# A minibinder against a plant ADF-H domain

The starting design was a 78-residue minibinder that laid a helix and a strand against an ADF-H domain-containing protein from Euphyllophyta.

Target: MANSASGMAVEDECKLKFLELKAKRNYRFIVFRIEGQQVVVDKLGCPDESYEDFTSSLPSDECRYAVFDFDFITTENCQKSKIFFIAWSPDTSIVRMKMVYASSKRQIQKGIGWNPSRTPSNRPQRNEL

Starting binder: QFEKIIAEAFKEFFKEFSRETAEVIIELLLSLFEKRKNKSGEFEVRFYDEDKGRIYKVAVFVDKDGDEYKFKVYFEVE

The predicted pose of the binder on its target:
């Protein structure tokens, strides 16, 4: 039997929705949760939702991951956006789930293509915490 | 209090960003902190600067002890 210690899967919808967010900017945020042995989409935020809507979507006693698409206008009146990755880990969450979320963070980042410009490497990251 | 600490801690990192970008990042961090400040826990925000190929990380830890809380903020550039 294969060891599944590093085998957290990422459901295809997670990547598809993130790509849709990047290409069409039709979501303000995406919240992800772990269900069994895979990461799934928990909630999609519409473009008109606020920071308070986003933070209200994060449970007070459960872990989540999220991406948030922040729009702003530069002093040159140009529309720009930044996409944030958030890891949310309340101390009232079950210890096992906090550990699973901490150890699976890289899996969801890679699974949705958070850092597509980085070349994959099998060498340890020097500053990874 | 937290806003001021974050703004000062980010001063060195925000030299690479416009004022508007810095204010946005601070506002997101404040929104997450307000949800966390009355309970223990942590959150982490990462964002990618495509122009420089850098990842910026902010990790916030909140430890509530009775009616008081303490927090730590860590900044990292990868």
């Amino acid at each position: 039997m294969a060891n599944s210690a590093s085998g957290m899967a990422v459901e295809d919808e997670c990547k598809l929705k993130f790509l849709e967010l990047k290409a069409k900017r039709n979501y303000r945020f995406i919240v992800f949760r772990i269900e069994g042995q895979q990461v799934v989409v928990d909630k999609l935020g519409c473009p008109d939702e606020s920071y308070e809507d986003f933070t209200s979507s994060l449970p007070s006693d459960e872990c989540r991951y999220a991406v948030f698409d922040f729009d702003f206008i530069t002093t040159e009146n140009c529309q720009k956006s930044k996409i944030f990755f958030i890891a949310w880990s309340p101390d009232t969450s079950i210890v096992r789930m906090k550990m699973v979320y901490a150890s699976s963070k890289r899996q969801i980042q890679k699974g949705i293509g958070w850092n597509p410009s980085r070349t994959p490497s099998n060498r340890p990251q020097r500053n990874e915490l | 209090q937290f806003e001021k600490i974050i703004a000062e801690a980010f001063k060195e990192f925000f030299k690479e960003f416009s004022r508007e970008t810095a204010e946005v990042i601070i506002e997101l961090l404040l929104s997450l902190f307000e949800k966390r400040k009355n309970k223990s826990g942590e959150f982490e925000v990462r964002f990618y600067d495509e122009d420089k190929g850098r990842i910026y990380k902010v990790a916030v830890f909140v430890d509530k002890d009775g009616d008081e809380y303490k927090f730590k903020v860590y900044f990292e550039v990868e």

The binder's helix 2 covered a largely aromatic target surface, including Y51, F54, F70, F84 and W88. Its strand 1 paired through backbone hydrogen bonds with the target's F85, A87 and S89. All structures and binding effects here were computed and would need experimental confirmation. Each design was built on the best so far, called the reference.

## Helix 2 and the paired strand

S to E at position 18, with V to S at position 24, improved predicted affinity. The binder's loop residue E18 reached the target's F72 and formed a salt bridge with its K80, where serine had made no steady contact. On helix 2, S24 kept valine's contact with target F70 and added packing on F84 and hydrogen bonding to Y51. Either substitution could have been responsible, and both entered the reference.

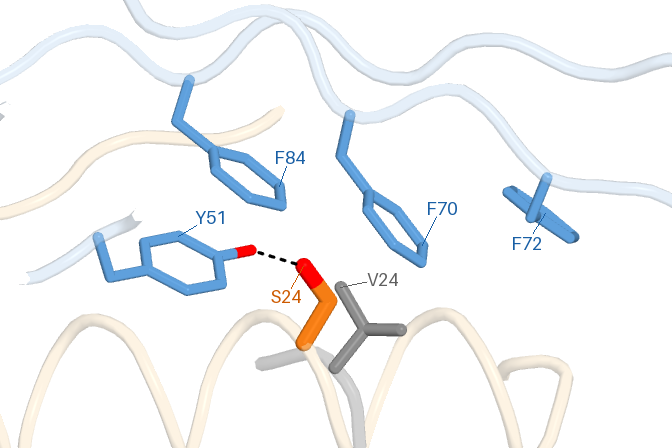
V to S at position 24 beside target Y51, F70, F72 and F84, with the old side chain gray, the new one orange and target residues blue. Each close-up shows one of several predicted models, with close polar atoms joined by dashes; a bond that most other predictions lack is treated as absent in the text.

Relative to the reference, R to Y at position 36 with F to Y at position 75 greatly weakened the modelled association. Binder Y36 touched the target's W88 and P90, as arginine had. In strand 3, binder Y75 still hydrogen-bonded to target N127, but the backbone pairing and packing on L129 were gone. The pair was dropped without either being isolated.

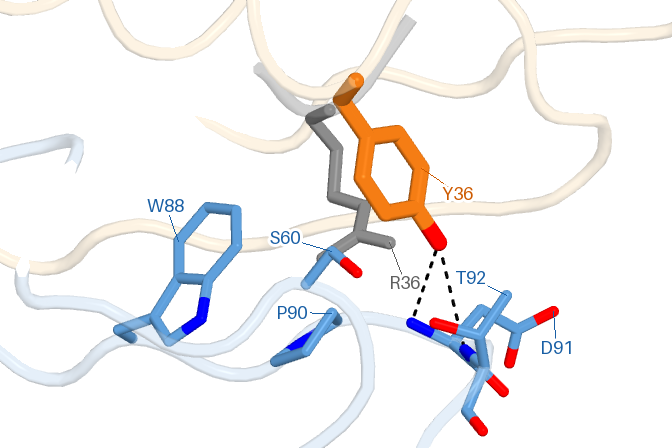
R to Y at position 36, near target W88 and P90.

The strand 1 substitutions E to D at position 42 and Y to I at position 48 sharply reduced predicted affinity. The pose shifted: binder D42 paired with the target's D91 instead of S89, bringing like charges together, while binder I48 left target P116 for F85 and K105. The strand pairing had probably been disturbed.

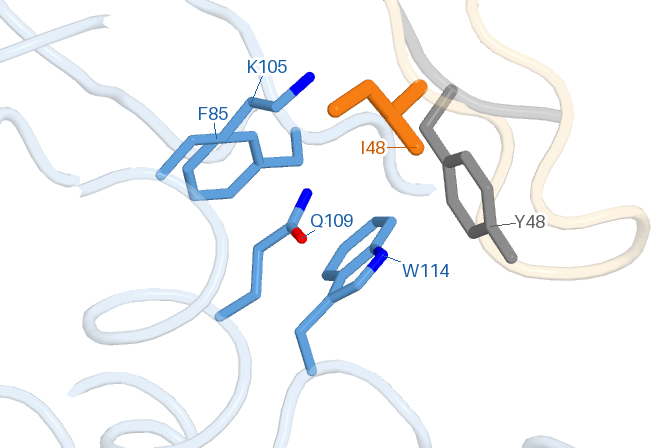
Y to I at position 48 near target F85 and K105, with the old binder laid onto the new pose.

When T to V at position 21 was introduced, computed binding became much weaker. Threonine had rested on target K82, and valine added F72 and F84, but the binder's E20, S24 and L28 each lost a packing partner. The extra hydrophobic contact may have unsettled helix 2.

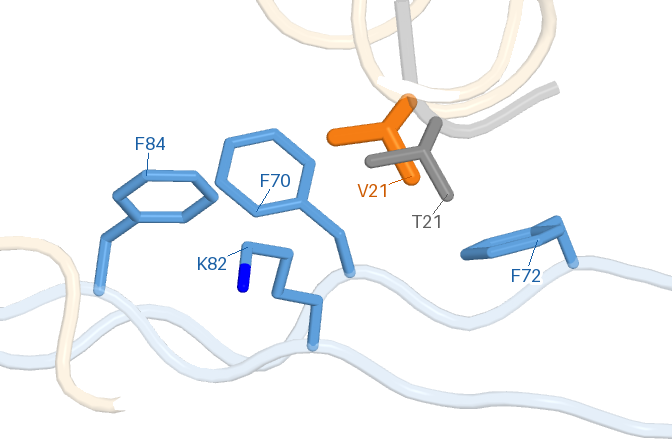
T to V at position 21, among target F70, F72, K82 and F84.

Modeling suggested that, upon E to L at position 20 and L to H at position 32, the binder lost much of its affinity. No reliable pose emerged, so any explanation was tentative. Binder E20 had lain on target F70 and F72, and L32 on T55 and W88, where a polar histidine might be costly to bury.

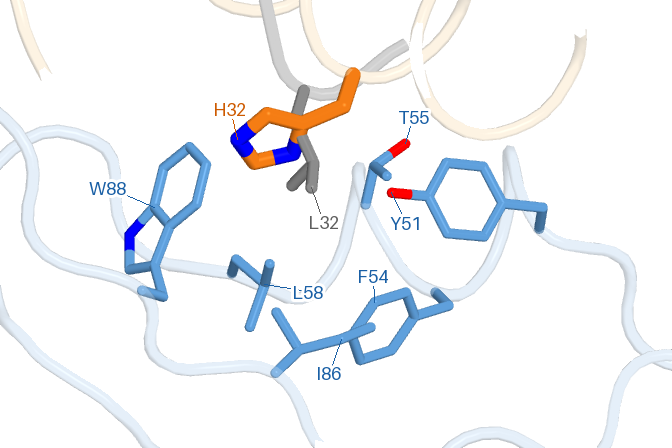
L to H at position 32, near target T55, I86 and W88.

## The target's tail and aromatic patch

Bearing S to M at position 24 and K to N at position 72, the binder was predicted to bind less strongly. Methionine reached target F70, F72 and K82 but gave up serine's hydrogen bonding to Y51. The binder's strand 3 also lost its salt bridge to target E128, so either polar loss could have mattered.

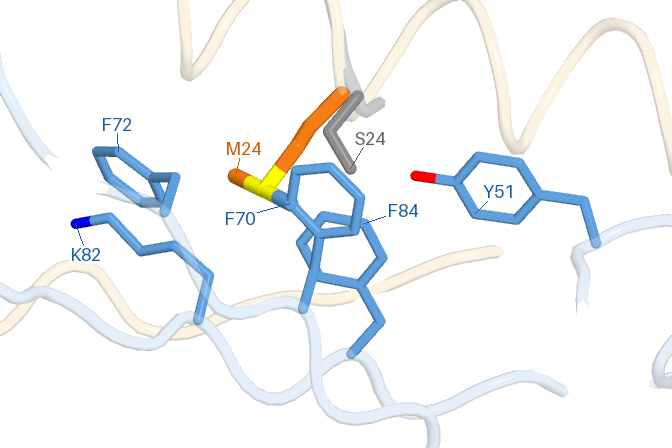
S to M at position 24, near target Y51, F70, F72 and K82.

F to H at position 13, in helix 1, lowered predicted affinity. Phenylalanine had packed against N127 and L129 in the target's tail, whereas histidine found no steady partner, perhaps being too polar to hold the leucine.

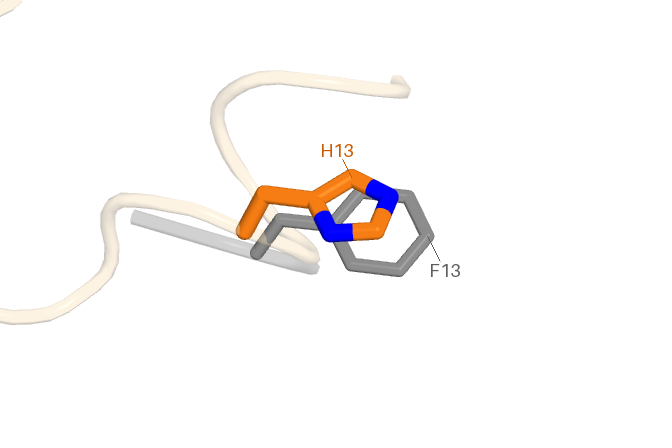
F to H at position 13, with the old binder laid onto the new pose and no target residue close enough to draw.

Compared with the reference, L to M at position 28 left the modelled association about the same. This helix 2 side chain kept the target's Y51 and F84 and exchanged F54 and I86 for F70. It looked like an even trade and was not kept.

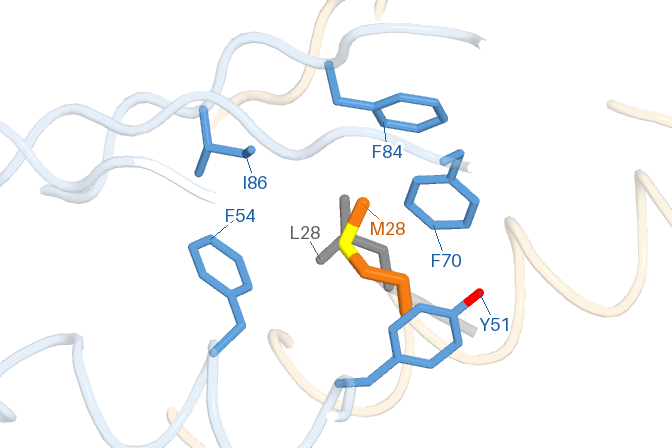
L to M at position 28, among target Y51, F54, F70, F84 and I86.

The substitutions G to R at position 41 and F to W at position 47 greatly reduced predicted affinity. The complex could not be placed with confidence, leaving the cause uncertain. Both enlarged strand 1, where glycine had only grazed target S89, P90 and D91, and phenylalanine had rested on F84.

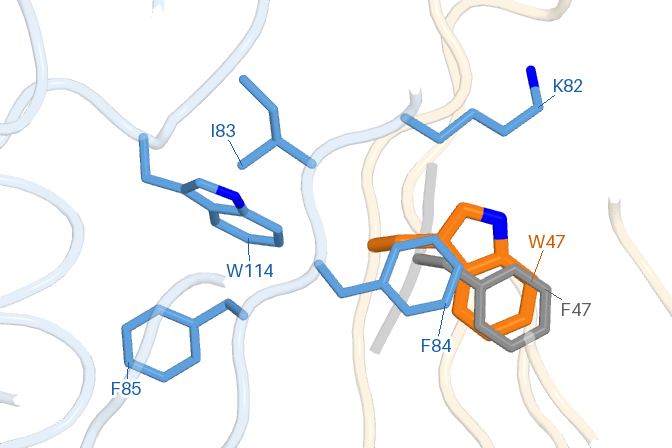
F to W at position 47, near target K82 and F84.

With L to F at position 28, computed binding improved. The ring retained leucine's target partners Y51, F54, F84 and I86 and added F68 and F70, apparently filling the aromatic pocket better than leucine or methionine. This design became the reference, despite losing the salt bridge from binder E18 to target K80.

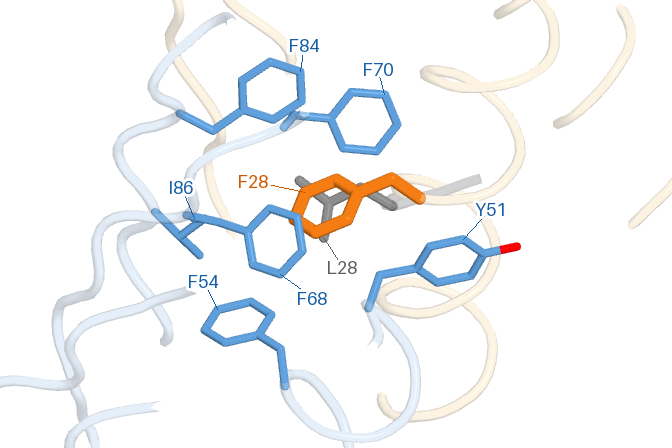
L to F at position 28, among target Y51, F54, F68, F70, F84 and I86.

## Strand 1 and the surface around target W88

Modeling suggested that, upon R to I at position 46, the binder retained its affinity. The backbone bond to target F85 and the contact with W114 persisted, and added packing on F85 brought no evident benefit. Arginine stayed.

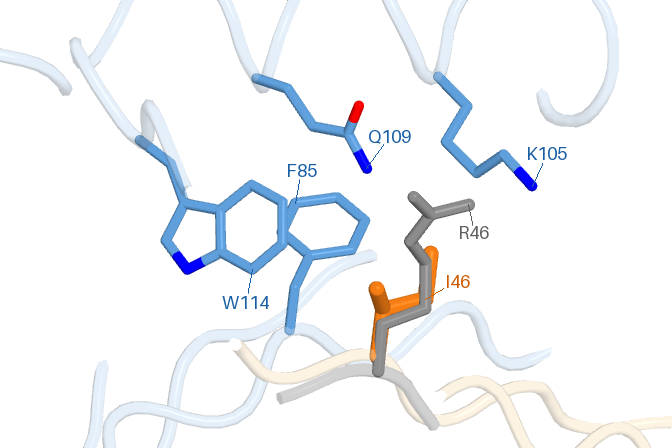
R to I at position 46, near target F85 and W114.

Carrying K to R at position 35 and R to I at position 36, the binder was expected to bind more strongly. At the end of helix 2, R35 preserved lysine's hydrogen bonds to the target backbone at T55 and L58 but no longer packed on L58. Binder I36 kept target W88 and lost P90. These contacts did not explain the gain, and both substitutions were carried forward.

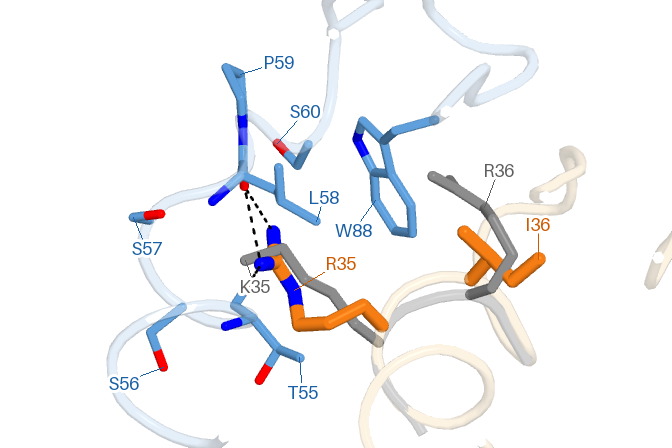
K to R at position 35 and R to I at position 36, near target T55, L58 and W88.

F to W at position 47, with I to T at position 55, left predicted affinity essentially as it was. Tryptophan lay on target K82 and F84, as phenylalanine did in the reference, while the smaller threonine in strand 2 only brushed target P116. Neither was adopted.

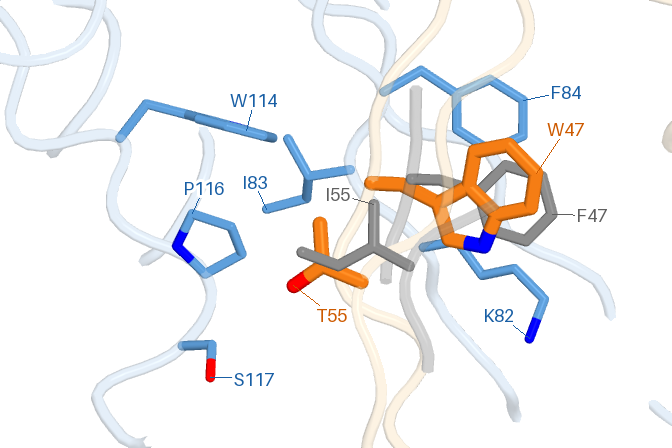
F to W at position 47 and I to T at position 55, near target K82, F84 and P116.

Against the reference, R to I at position 46 with F to W at position 47 did not appreciably alter the modelled association. Binder I46 kept the backbone bond to target F85 but lost W114, and binder W47 again covered K82 and F84. The reference stood.

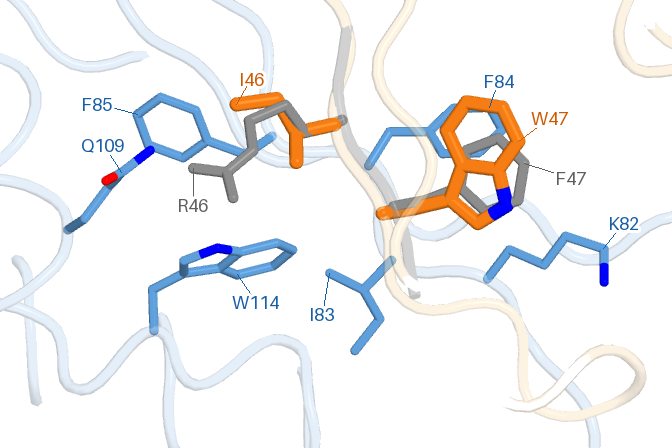
R to I at position 46 and F to W at position 47, near target K82, F84, F85 and W114.

The V to I substitution at position 45 was predicted to be neutral. Both side chains packed on target F84 and I86, so the extra carbon found no new partner, and valine remained.

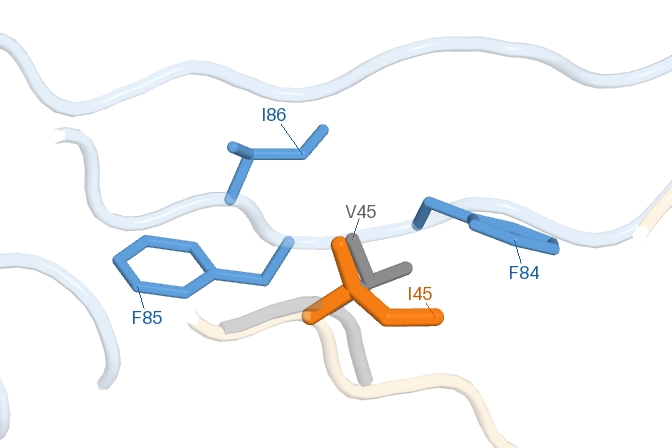
V to I at position 45, beside target F84, F85 and I86.

When G to W at position 41 was combined with F to W at position 47, computed binding fell steeply. Binder W41 pressed against target S60, W88 and P90, while the binder's F28 lost target I86 and its L32 lost W88. Binder W47 kept its usual partners and had been tolerated in other designs, so bulk at position 41 was the likelier cause, here and with arginine.

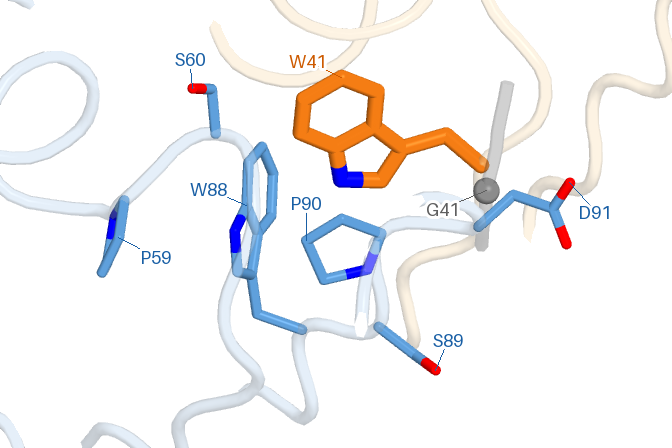
G to W at position 41, near target S60, W88 and P90.

## What the target wants

The best design carried E18, S24, F28, R35 and I36. It had a confidently modelled interface and far better predicted binding than the start.

Final binder: QFEKIIAEAFKEFFKEFERETAESIIEFLLSLFERIKNKSGEFEVRFYDEDKGRIYKVAVFVDKDGDEYKFKVYFEVE

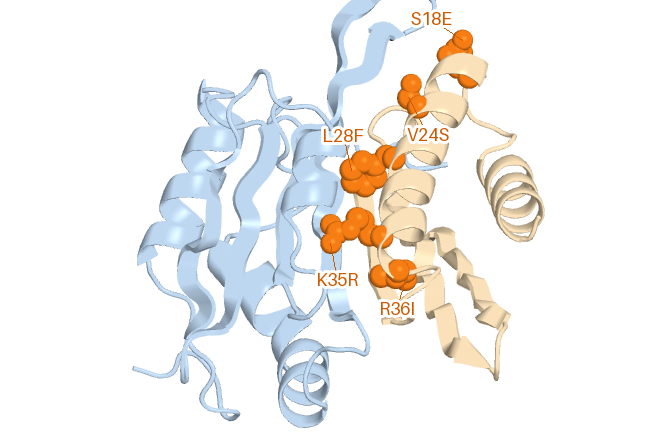
The final complex, with the target pale blue, the binder pale orange and side chains that differ from the start as orange spheres.

The predictions favored a hydrophobic helix face beside an undisturbed strand pairing. The clearest preference was for phenylalanine at binder position 28, in the target's aromatic pocket. Around it, the best design used L32 and I36 on target W88, and R35 to bond to the target backbone. Serine at 24 and glutamate at 18 were favored as a pair, as were R35 and I36.

Binder positions 42, 44 and 46 supplied backbone pairing, with E44 also forming a salt bridge to target K105. Positions 45 to 47 tolerated the hydrophobic replacements tried, without predicted gain. The models favored keeping the binder's T21, F13 and probably G41. They argued against bulk at 41 and, less specifically, against the paired substitutions that shifted the strand or gave up contacts with the target's tail.